# Side-chain swaps in a minibinder against a Sphingomonas toxin

The target is a toxin, or possibly one domain of it, from an unclassified Sphingomonas.

Target sequence: MSLELKFAKRAEDDLQQIWRYSAIEWGVEQADAYITGMRARCMLLCDNPALGPERFYGRRALRRWPAGSHILYYRIEGRRVRVVRILHSAMDPRRHLS

Starting binder sequence: MSKKEEKKKLKKQYKKRKAKFEKFQREFRNAHPHLLSSEIMRPVLSSSSGSVEAIALSFYLQEKENFKNFEKNYKRKMKELDQ

Co-folded model of the target and the binder:
Amino acid sequence: MSLELKFAKRAEDDLQQIWRYSAIEWGVEQADAYITGMRARCMLLCDNPALGPERFYGRRALRRWPAGSHILYYRIEGRRVRVVRILHSAMDPRRHLS
Amino acid sequence: MSKKEEKKKLKKQYKKRKAKFEKFQREFRNAHPHLLSSEIMRPVLSSSSGSVEAIALSFYLQEKENFKNFEKNYKRKMKELDQ
């Protein structure tokens, strides 16, 4: 049985900014497709939560998994996959996972 | 800057911003032809976290409000320059 998908508030803000940037740069249709693809990657993680390798950011342990040009940072919380942040792959996660 | 030059600058900025917003509106309407009805908006905005429809609609409504405020300020500034 698949785990429940949940986005932290900061990750929802990340999605909104990614959509906004994509819509401005490539148009609404492309922004929709990109977010749809990211959500599909999140659903794969709900089916197989341990797919992303665990990494430590200070004392915090988060799993990471690629989704397009971004990285999903998440943790497993009981029956949930909680996406904590969604950062562009070029960003330094240590500076943005505070 | 003279009043005439300032008015010309403001009109150019307004036309540019308006064209950009109208382009976004057309793209949004093309991608989401049914999302702008009042009967659909409320349930979509209340839907599950991270849905494409909720994200897109929320941004559309914010940009519409942002442009409305920009237009109101533009009209106010133009009226002040006409005094």

All structures and binding outcomes here come from computation, not from experiment.

## S51W + V52L

The starting design is the first template. Its loop residue S51 grazes target R39, while V52, in helix 3, packs against target D32 and I35. In silico, S51W + V52L should lower affinity for the target.

The variant has no reliably modelled pose, so its contacts are unknown. Enlarging two neighbours at once may crowd this template, but neither swap can be blamed individually.

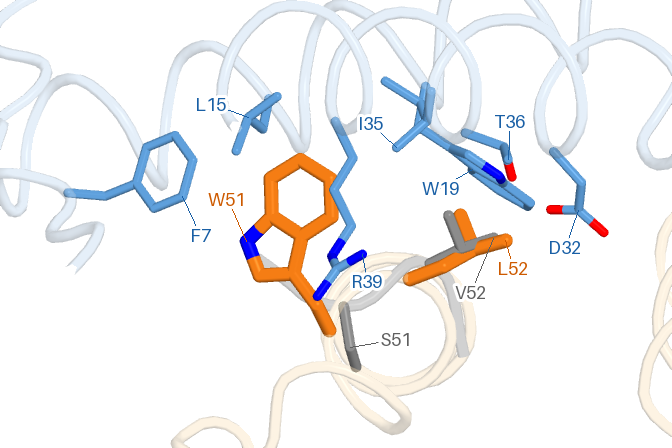
S51W + V52L beside target F7, L15, W19, D32, I35, T36 and R39, with old side chains gray, new ones orange and target residues blue. In every panel, a dashed line is a polar contact in that particular model; the discussion ignores those that don't recur across predictions.

## E27R + F28L

In binder helix 1, E27 rests against target V28, and F28 only brushes it. The E27R + F28L variant is predicted to bind less strongly.

No dependable placement emerges. One swap reverses a charge and the other removes an aromatic ring, and either might unsettle how helix 1 meets the target.

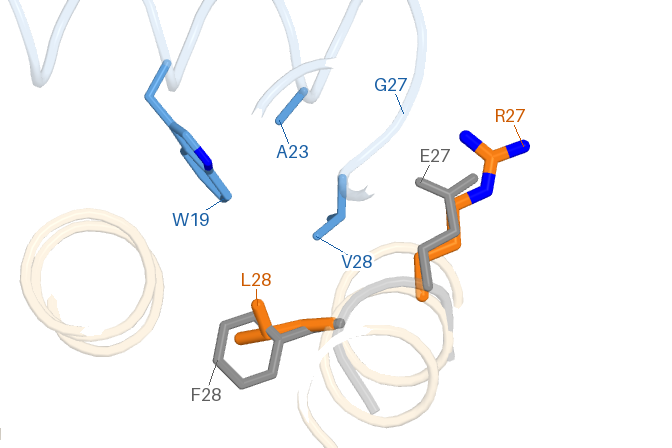
E27R + F28L with target W19, A23, G27 and V28.

## A31Q + A56V

Binder A31, in helix 1, touches target V28, and A56, in helix 3, touches target W19. With A31Q + A56V, the binder is expected to rank below the template.

Its position on the target is uncertain. Valine branches close to the backbone and suits helices less well than alanine, so it may fit poorly against W19, although the glutamine could also contribute.

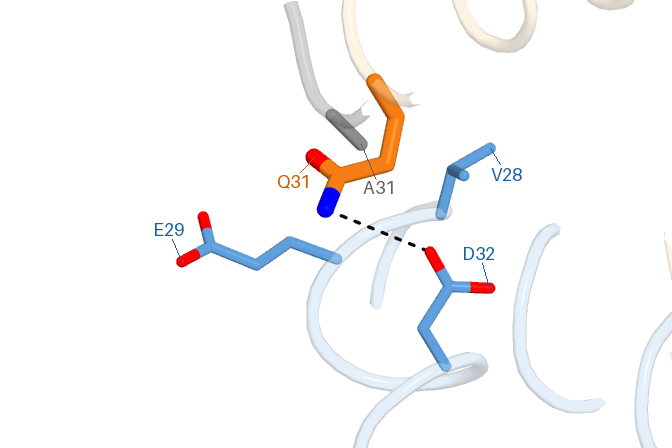
A31Q with target V28, E29 and D32.

## S49H + F59D

The binder's loop residue S49 hydrogen-bonds to target E12 and, through a backbone bond, to R39. F59, in helix 3, lies against target W19 and R20. The prediction for S49H + F59D suggests poorer binding.

The model cannot place this variant with confidence. Histidine may not reproduce serine's short hydrogen bond, and aspartate would bring a charge beside the tryptophan ring.

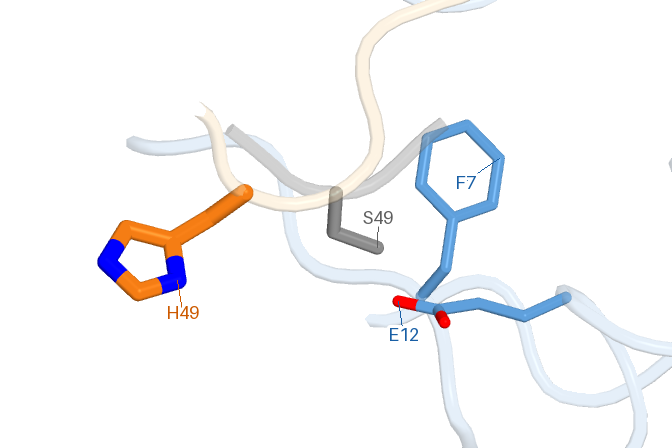
S49H, overlaid on the template's pose, with target F7 and E12.

## S49A + V52Y

Binder S49 bonds to target E12 and R39, and V52 sits against target D32 and I35. For S49A + V52Y, the computed result is a loss of binding relative to the template.

There is no trustworthy pose to inspect. Alanine lacks serine's hydrogen-bonding hydroxyl, and tyrosine may be too large for the valine's space.

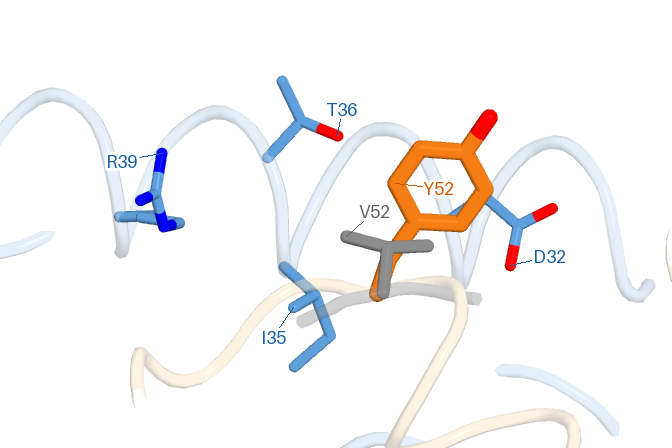
V52Y with target D32, I35, T36 and R39.

## V52M + A56L

Both positions lie on binder helix 3, V52 facing target D32 and I35, and A56 facing target W19. In silico, V52M + A56L should weaken affinity.

The binding arrangement is unresolved. Both swaps stay hydrophobic, so size is the likelier problem: longer side chains a turn apart could hold the helix away from the target.

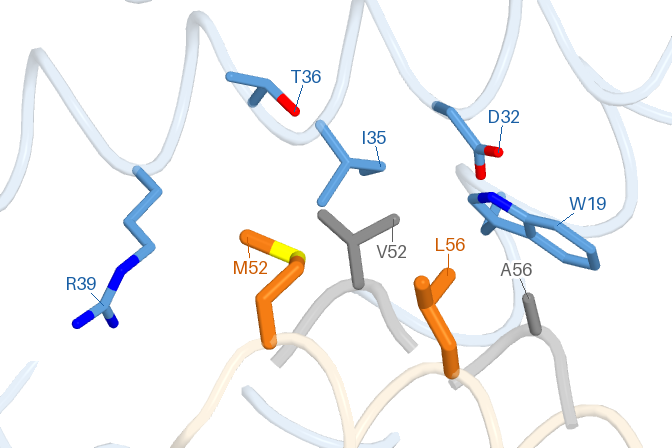
V52M + A56L with target W19, D32, I35, T36 and R39.

## E27P + S49Y

Binder E27 contacts target V28, and S49 links the loop to target E12 and R39. The E27P + S49Y variant is predicted to bind more weakly than the template.

Again the pose is unreliable. Proline lacks the backbone NH that a helix needs and may distort helix 1, while tyrosine puts a large ring where a small polar group sat.

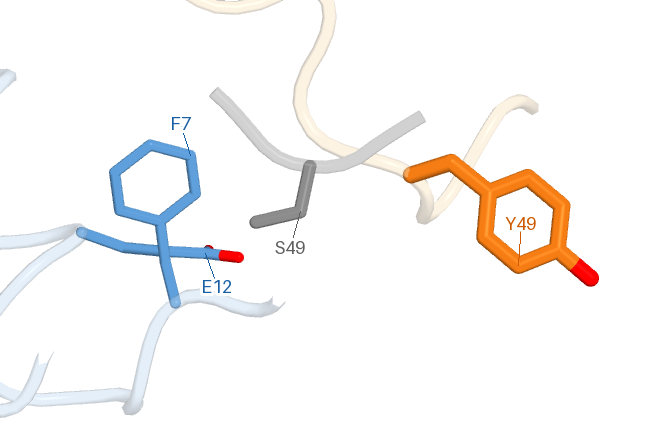
S49Y, overlaid on the template's pose, with target F7 and E12.

## I40V + G50T

I40, in binder helix 2, has no persistent contact with the target. G50, in the loop, makes a backbone hydrogen bond to target R39. With I40V + G50T, the binder is expected to rank far above the template.

T50 keeps the backbone bond, adds side-chain hydrogen bonding to R39, and packs against target F7, E12 and L15. Threonine offers both a hydroxyl and a methyl group, which suits this partly polar, partly hydrophobic patch. V40 stays off the interface, so T50 is the more plausible cause, though it is not tested alone. This variant becomes the template.

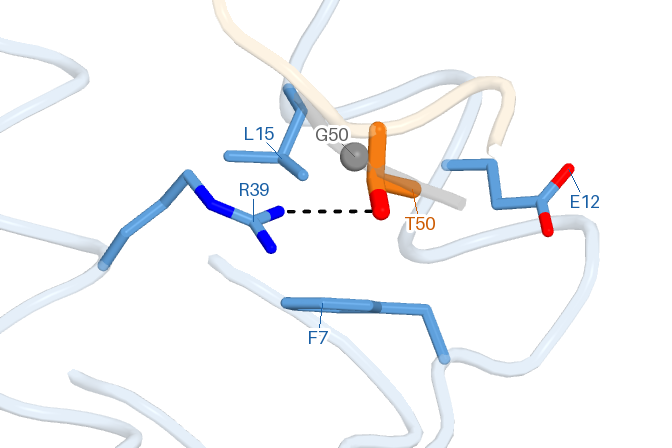
G50T with target F7, E12, L15 and R39.

## M41Q + V52L

Binder M41, in helix 2, makes no lasting target contact, while V52 packs against target D32 and I35. Modelling M41Q + V52L suggests essentially unchanged binding.

Q41 also stays clear, and L52 meets the same partners as valine. Elsewhere, binder F59 gains contact with target I24 as binder A31 loses target V28. Leucine thus appears tolerable here, despite its earlier showing with S51W. The template stays as it is.

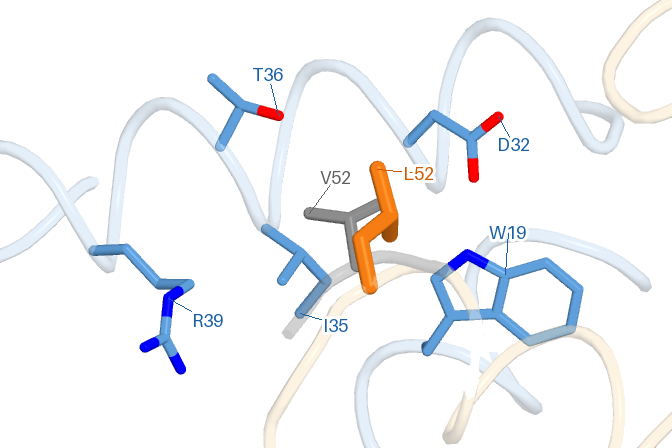
V52L with target W19, D32, I35, T36 and R39.

## E27V + I55H

Binder E27 touches target V28, and I55, in helix 3, nestles against target L15, Q16 and W19. For E27V + I55H, the predicted result is a large loss of binding relative to the template.

No credible pose is found. A polar, flat histidine is probably a poor substitute for isoleucine against leucine and tryptophan, but the valine may share responsibility.

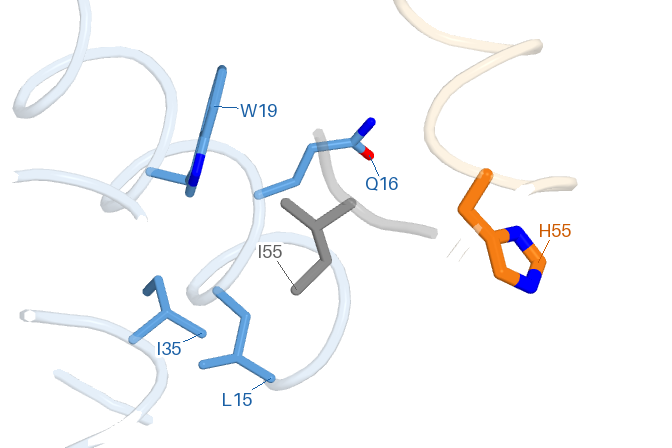
I55H, overlaid on the template's pose, with target L15, Q16, W19 and I35.

## E27P + I55M

The same binder positions change: E27 beside target V28, and I55 beside target L15, Q16 and W19. In silico, E27P + I55M should lower affinity sharply.

The variant's placement is too uncertain to read. Methionine keeps the hydrophobic character but loses isoleucine's branched shape. Because the proline could disrupt helix 1 by itself, this says little about methionine alone.

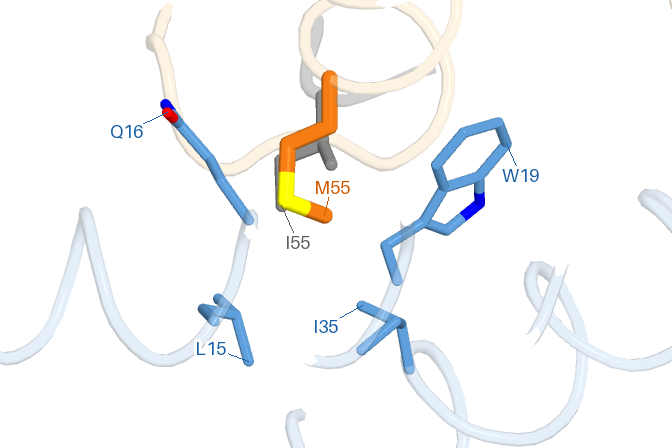
I55M with target L15, Q16, W19 and I35.

## F24D + E27N

In this template, F24 and E27 of binder helix 1 both lean on target V28. The F24D + E27N variant is predicted to bind far less strongly.

The model settles on no convincing arrangement. Short polar side chains would cover a valine poorly, and both favor helices less than the residues they replace. Every variant that changes E27 has fared worse, though always with a second swap present.

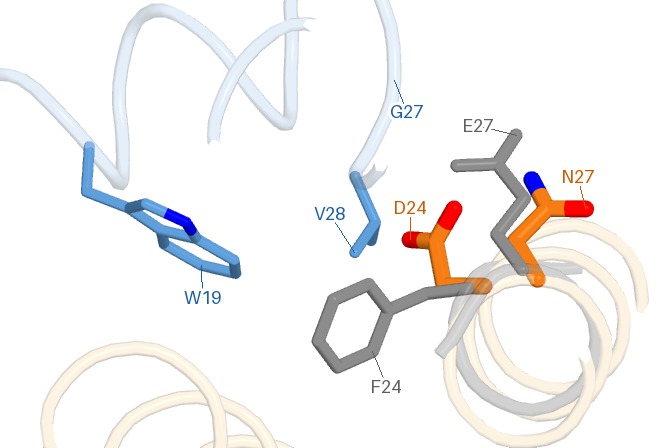
F24D + E27N with target W19, G27 and V28.

## A31R + F59G

Binder A31 touches target V28, and F59 covers target W19 and R20. With A31R + F59G, the binder is expected to rank far above the template.

R31 keeps the V28 contact and forms a salt bridge with target D32, a natural use of arginine's long stem and charged tip. G59 only skims target Q16, W19 and R20. Binder K20 now reaches target I24, and binder F24 reaches target A23 and I24. Meanwhile, binder T50 loses target L15, V52 loses I35, and I55 loses Q16.

Removing the ring may let helix 1 settle closer while the salt bridge secures it, but the two effects are not separated. This variant becomes the template.

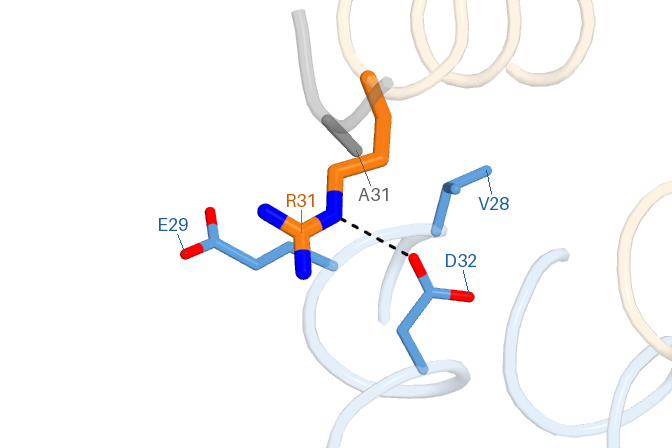
A31R with target V28, E29 and D32.

## S51W + Q62K

Binder S51 makes only glancing contact with target R39, and Q62, in helix 3, lies along target Q16 and R20. The prediction for S51W + Q62K suggests about the same binding.

K62 keeps glutamine's partners. W51 spreads over target F7, L15, I35 and R39, but binder T50 loses its packing on F7 and E12 and its backbone bond to R39. The tryptophan seems to trade one set of contacts for another, and the template is kept.

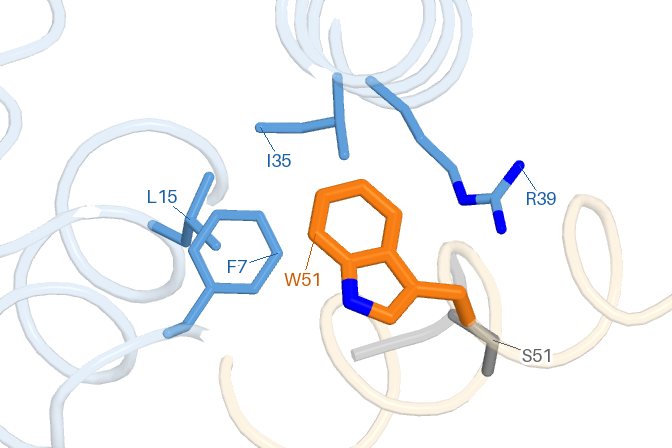
S51W with target F7, L15, I35 and R39.

## H32Y + Q62K

The binder's loop residue H32 hydrogen-bonds to target D32, and Q62 contacts target Q16 and R20. For H32Y + Q62K, the computed result is rough parity in binding with the template.

Y32 preserves the hydrogen bond and packs against D32, as does binder R31, while K62 retains its contacts. However, binder F28 leaves target V28, and binder S58 loses a backbone hydrogen bond to target Q16. The gains and losses may cancel, and neither swap is carried forward.

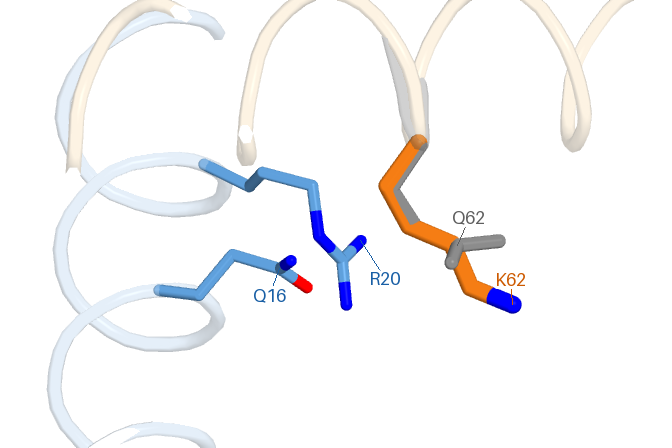
Q62K with target Q16 and R20.

## N30E + S51W

N30, in binder helix 1, has no stable target contact, and S51 just reaches target R39. In silico, N30E + S51W should not appreciably alter affinity.

E30 finds no partner. W51 again covers target F7, L15, I35 and R39, and binder T50 gives up the same contacts. This repeat with a different companion swap supports the idea that positions 50 and 51 compete for one patch.

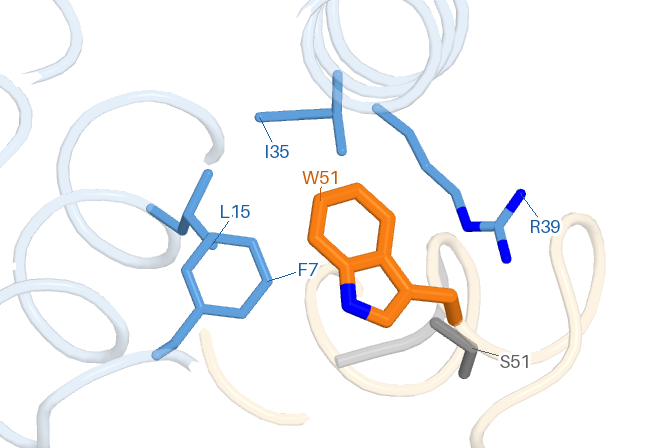
S51W alongside target F7, L15, I35 and R39.

## Q13E + S51W

Binder Q13, in helix 1, lies away from the interface, and S51 lightly touches target R39. The Q13E + S51W variant is predicted to bind about as strongly as the template.

E13 remains out of contact, and W51 makes the same exchange with T50. Binder S48 also picks up target R39, without evident benefit. A large side chain's new contacts have to be weighed against those its neighbours lose. The template is unchanged.

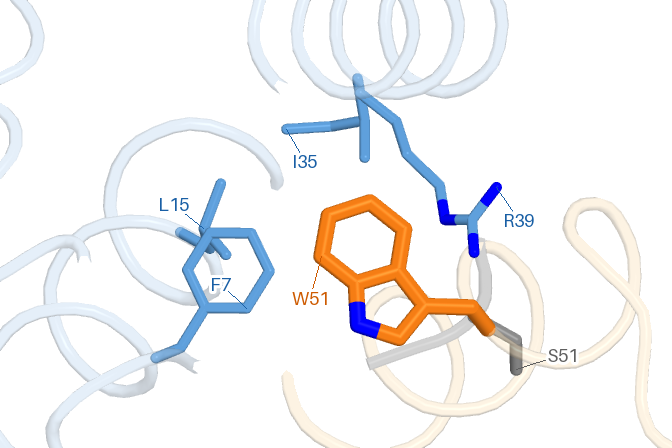
S51W next to target F7, L15, I35 and R39.

## G59Y + E63L

In binder helix 3, G59 scarcely meets target Q16, W19 and R20. E63 forms a salt bridge with target R20 and packs against target I24. With G59Y + E63L, the binder is expected to rank far below the template.

Y59 packs against W19 and R20, while L63 keeps no lasting contact, so the salt bridge is gone. Binder R31, T50 and V52 gain packing on target D32, L15 and I35, respectively. But binder K20 and F24 lose target I24, and F24 also loses A23.

This largely reverses the shift seen with A31R + F59G, suggesting that a ring at 59 keeps helix 1 from that patch. The lost salt bridge could matter as much.

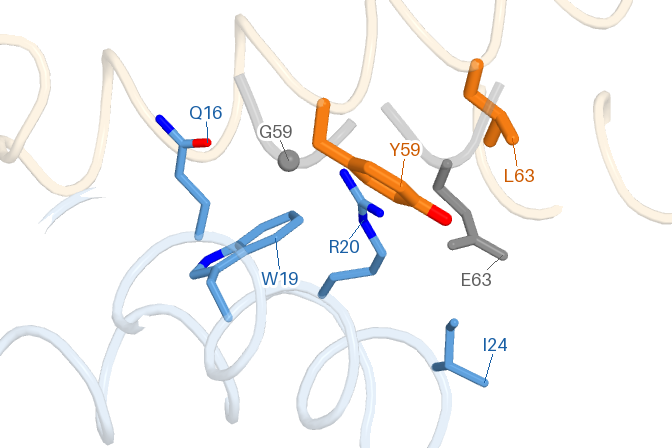
G59Y + E63L with target Q16, W19, R20 and I24.

## The resulting design

The best design carries A31R + I40V + G50T + F59G. It has a confidently modelled interface and is predicted to bind far better than the starting design.

Its sequence: MSKKEEKKKLKKQYKKRKAKFEKFQREFRNRHPHLLSSEVMRPVLSSSSTSVEAIALSGYLQEKENFKNFEKNYKRKMKELDQ

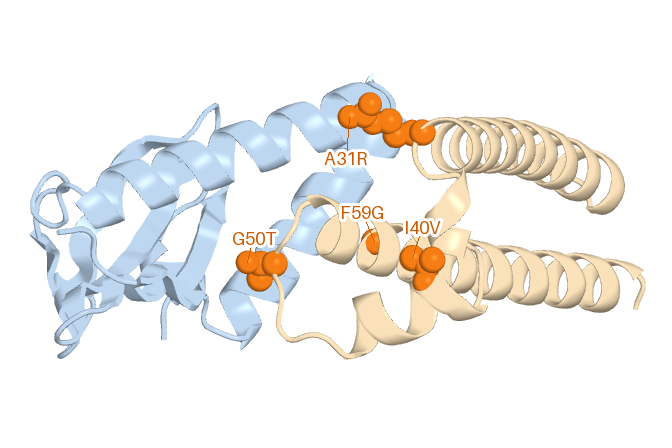
The whole final complex, with the target pale blue, the binder pale orange and side chains that differ from the start as orange spheres.

## What this target wants from a binder

The predictions favor hydrophobic cover for target W19 and V28. Binder F24 and F28 supply aromatic rings, I55 fits against W19 and L15, and A56 provides a small contact with W19. Binder E27 packs on V28 and hydrogen-bonds to its backbone. Nearby, binder position 52 suits a modest aliphatic side chain, valine or leucine, against target D32.

Around this core, the models favor complementary charges and hydrogen bonds. Binder R31 pairs with target D32, K20 with E25, and E63 with R20. Target D32 also takes a hydrogen bond from histidine or tyrosine at binder position 32, and target Q16 bonds to binder S58. In the loop, a compact threonine at 50 suits target F7, E12 and R39, while tryptophan at 51 brings no net predicted gain. The best design leaves position 59 as glycine, apparently making room for helix 1 to reach target A23 and I24.

The predictions argue against polar replacements for binder F24 or I55, changes to E27, extra bulk at 56, and a ring at 59 combined with loss of E63. Changes to S49 also fare poorly in the starting design. Since all swaps come in pairs, these preferences remain inferences about the individual positions.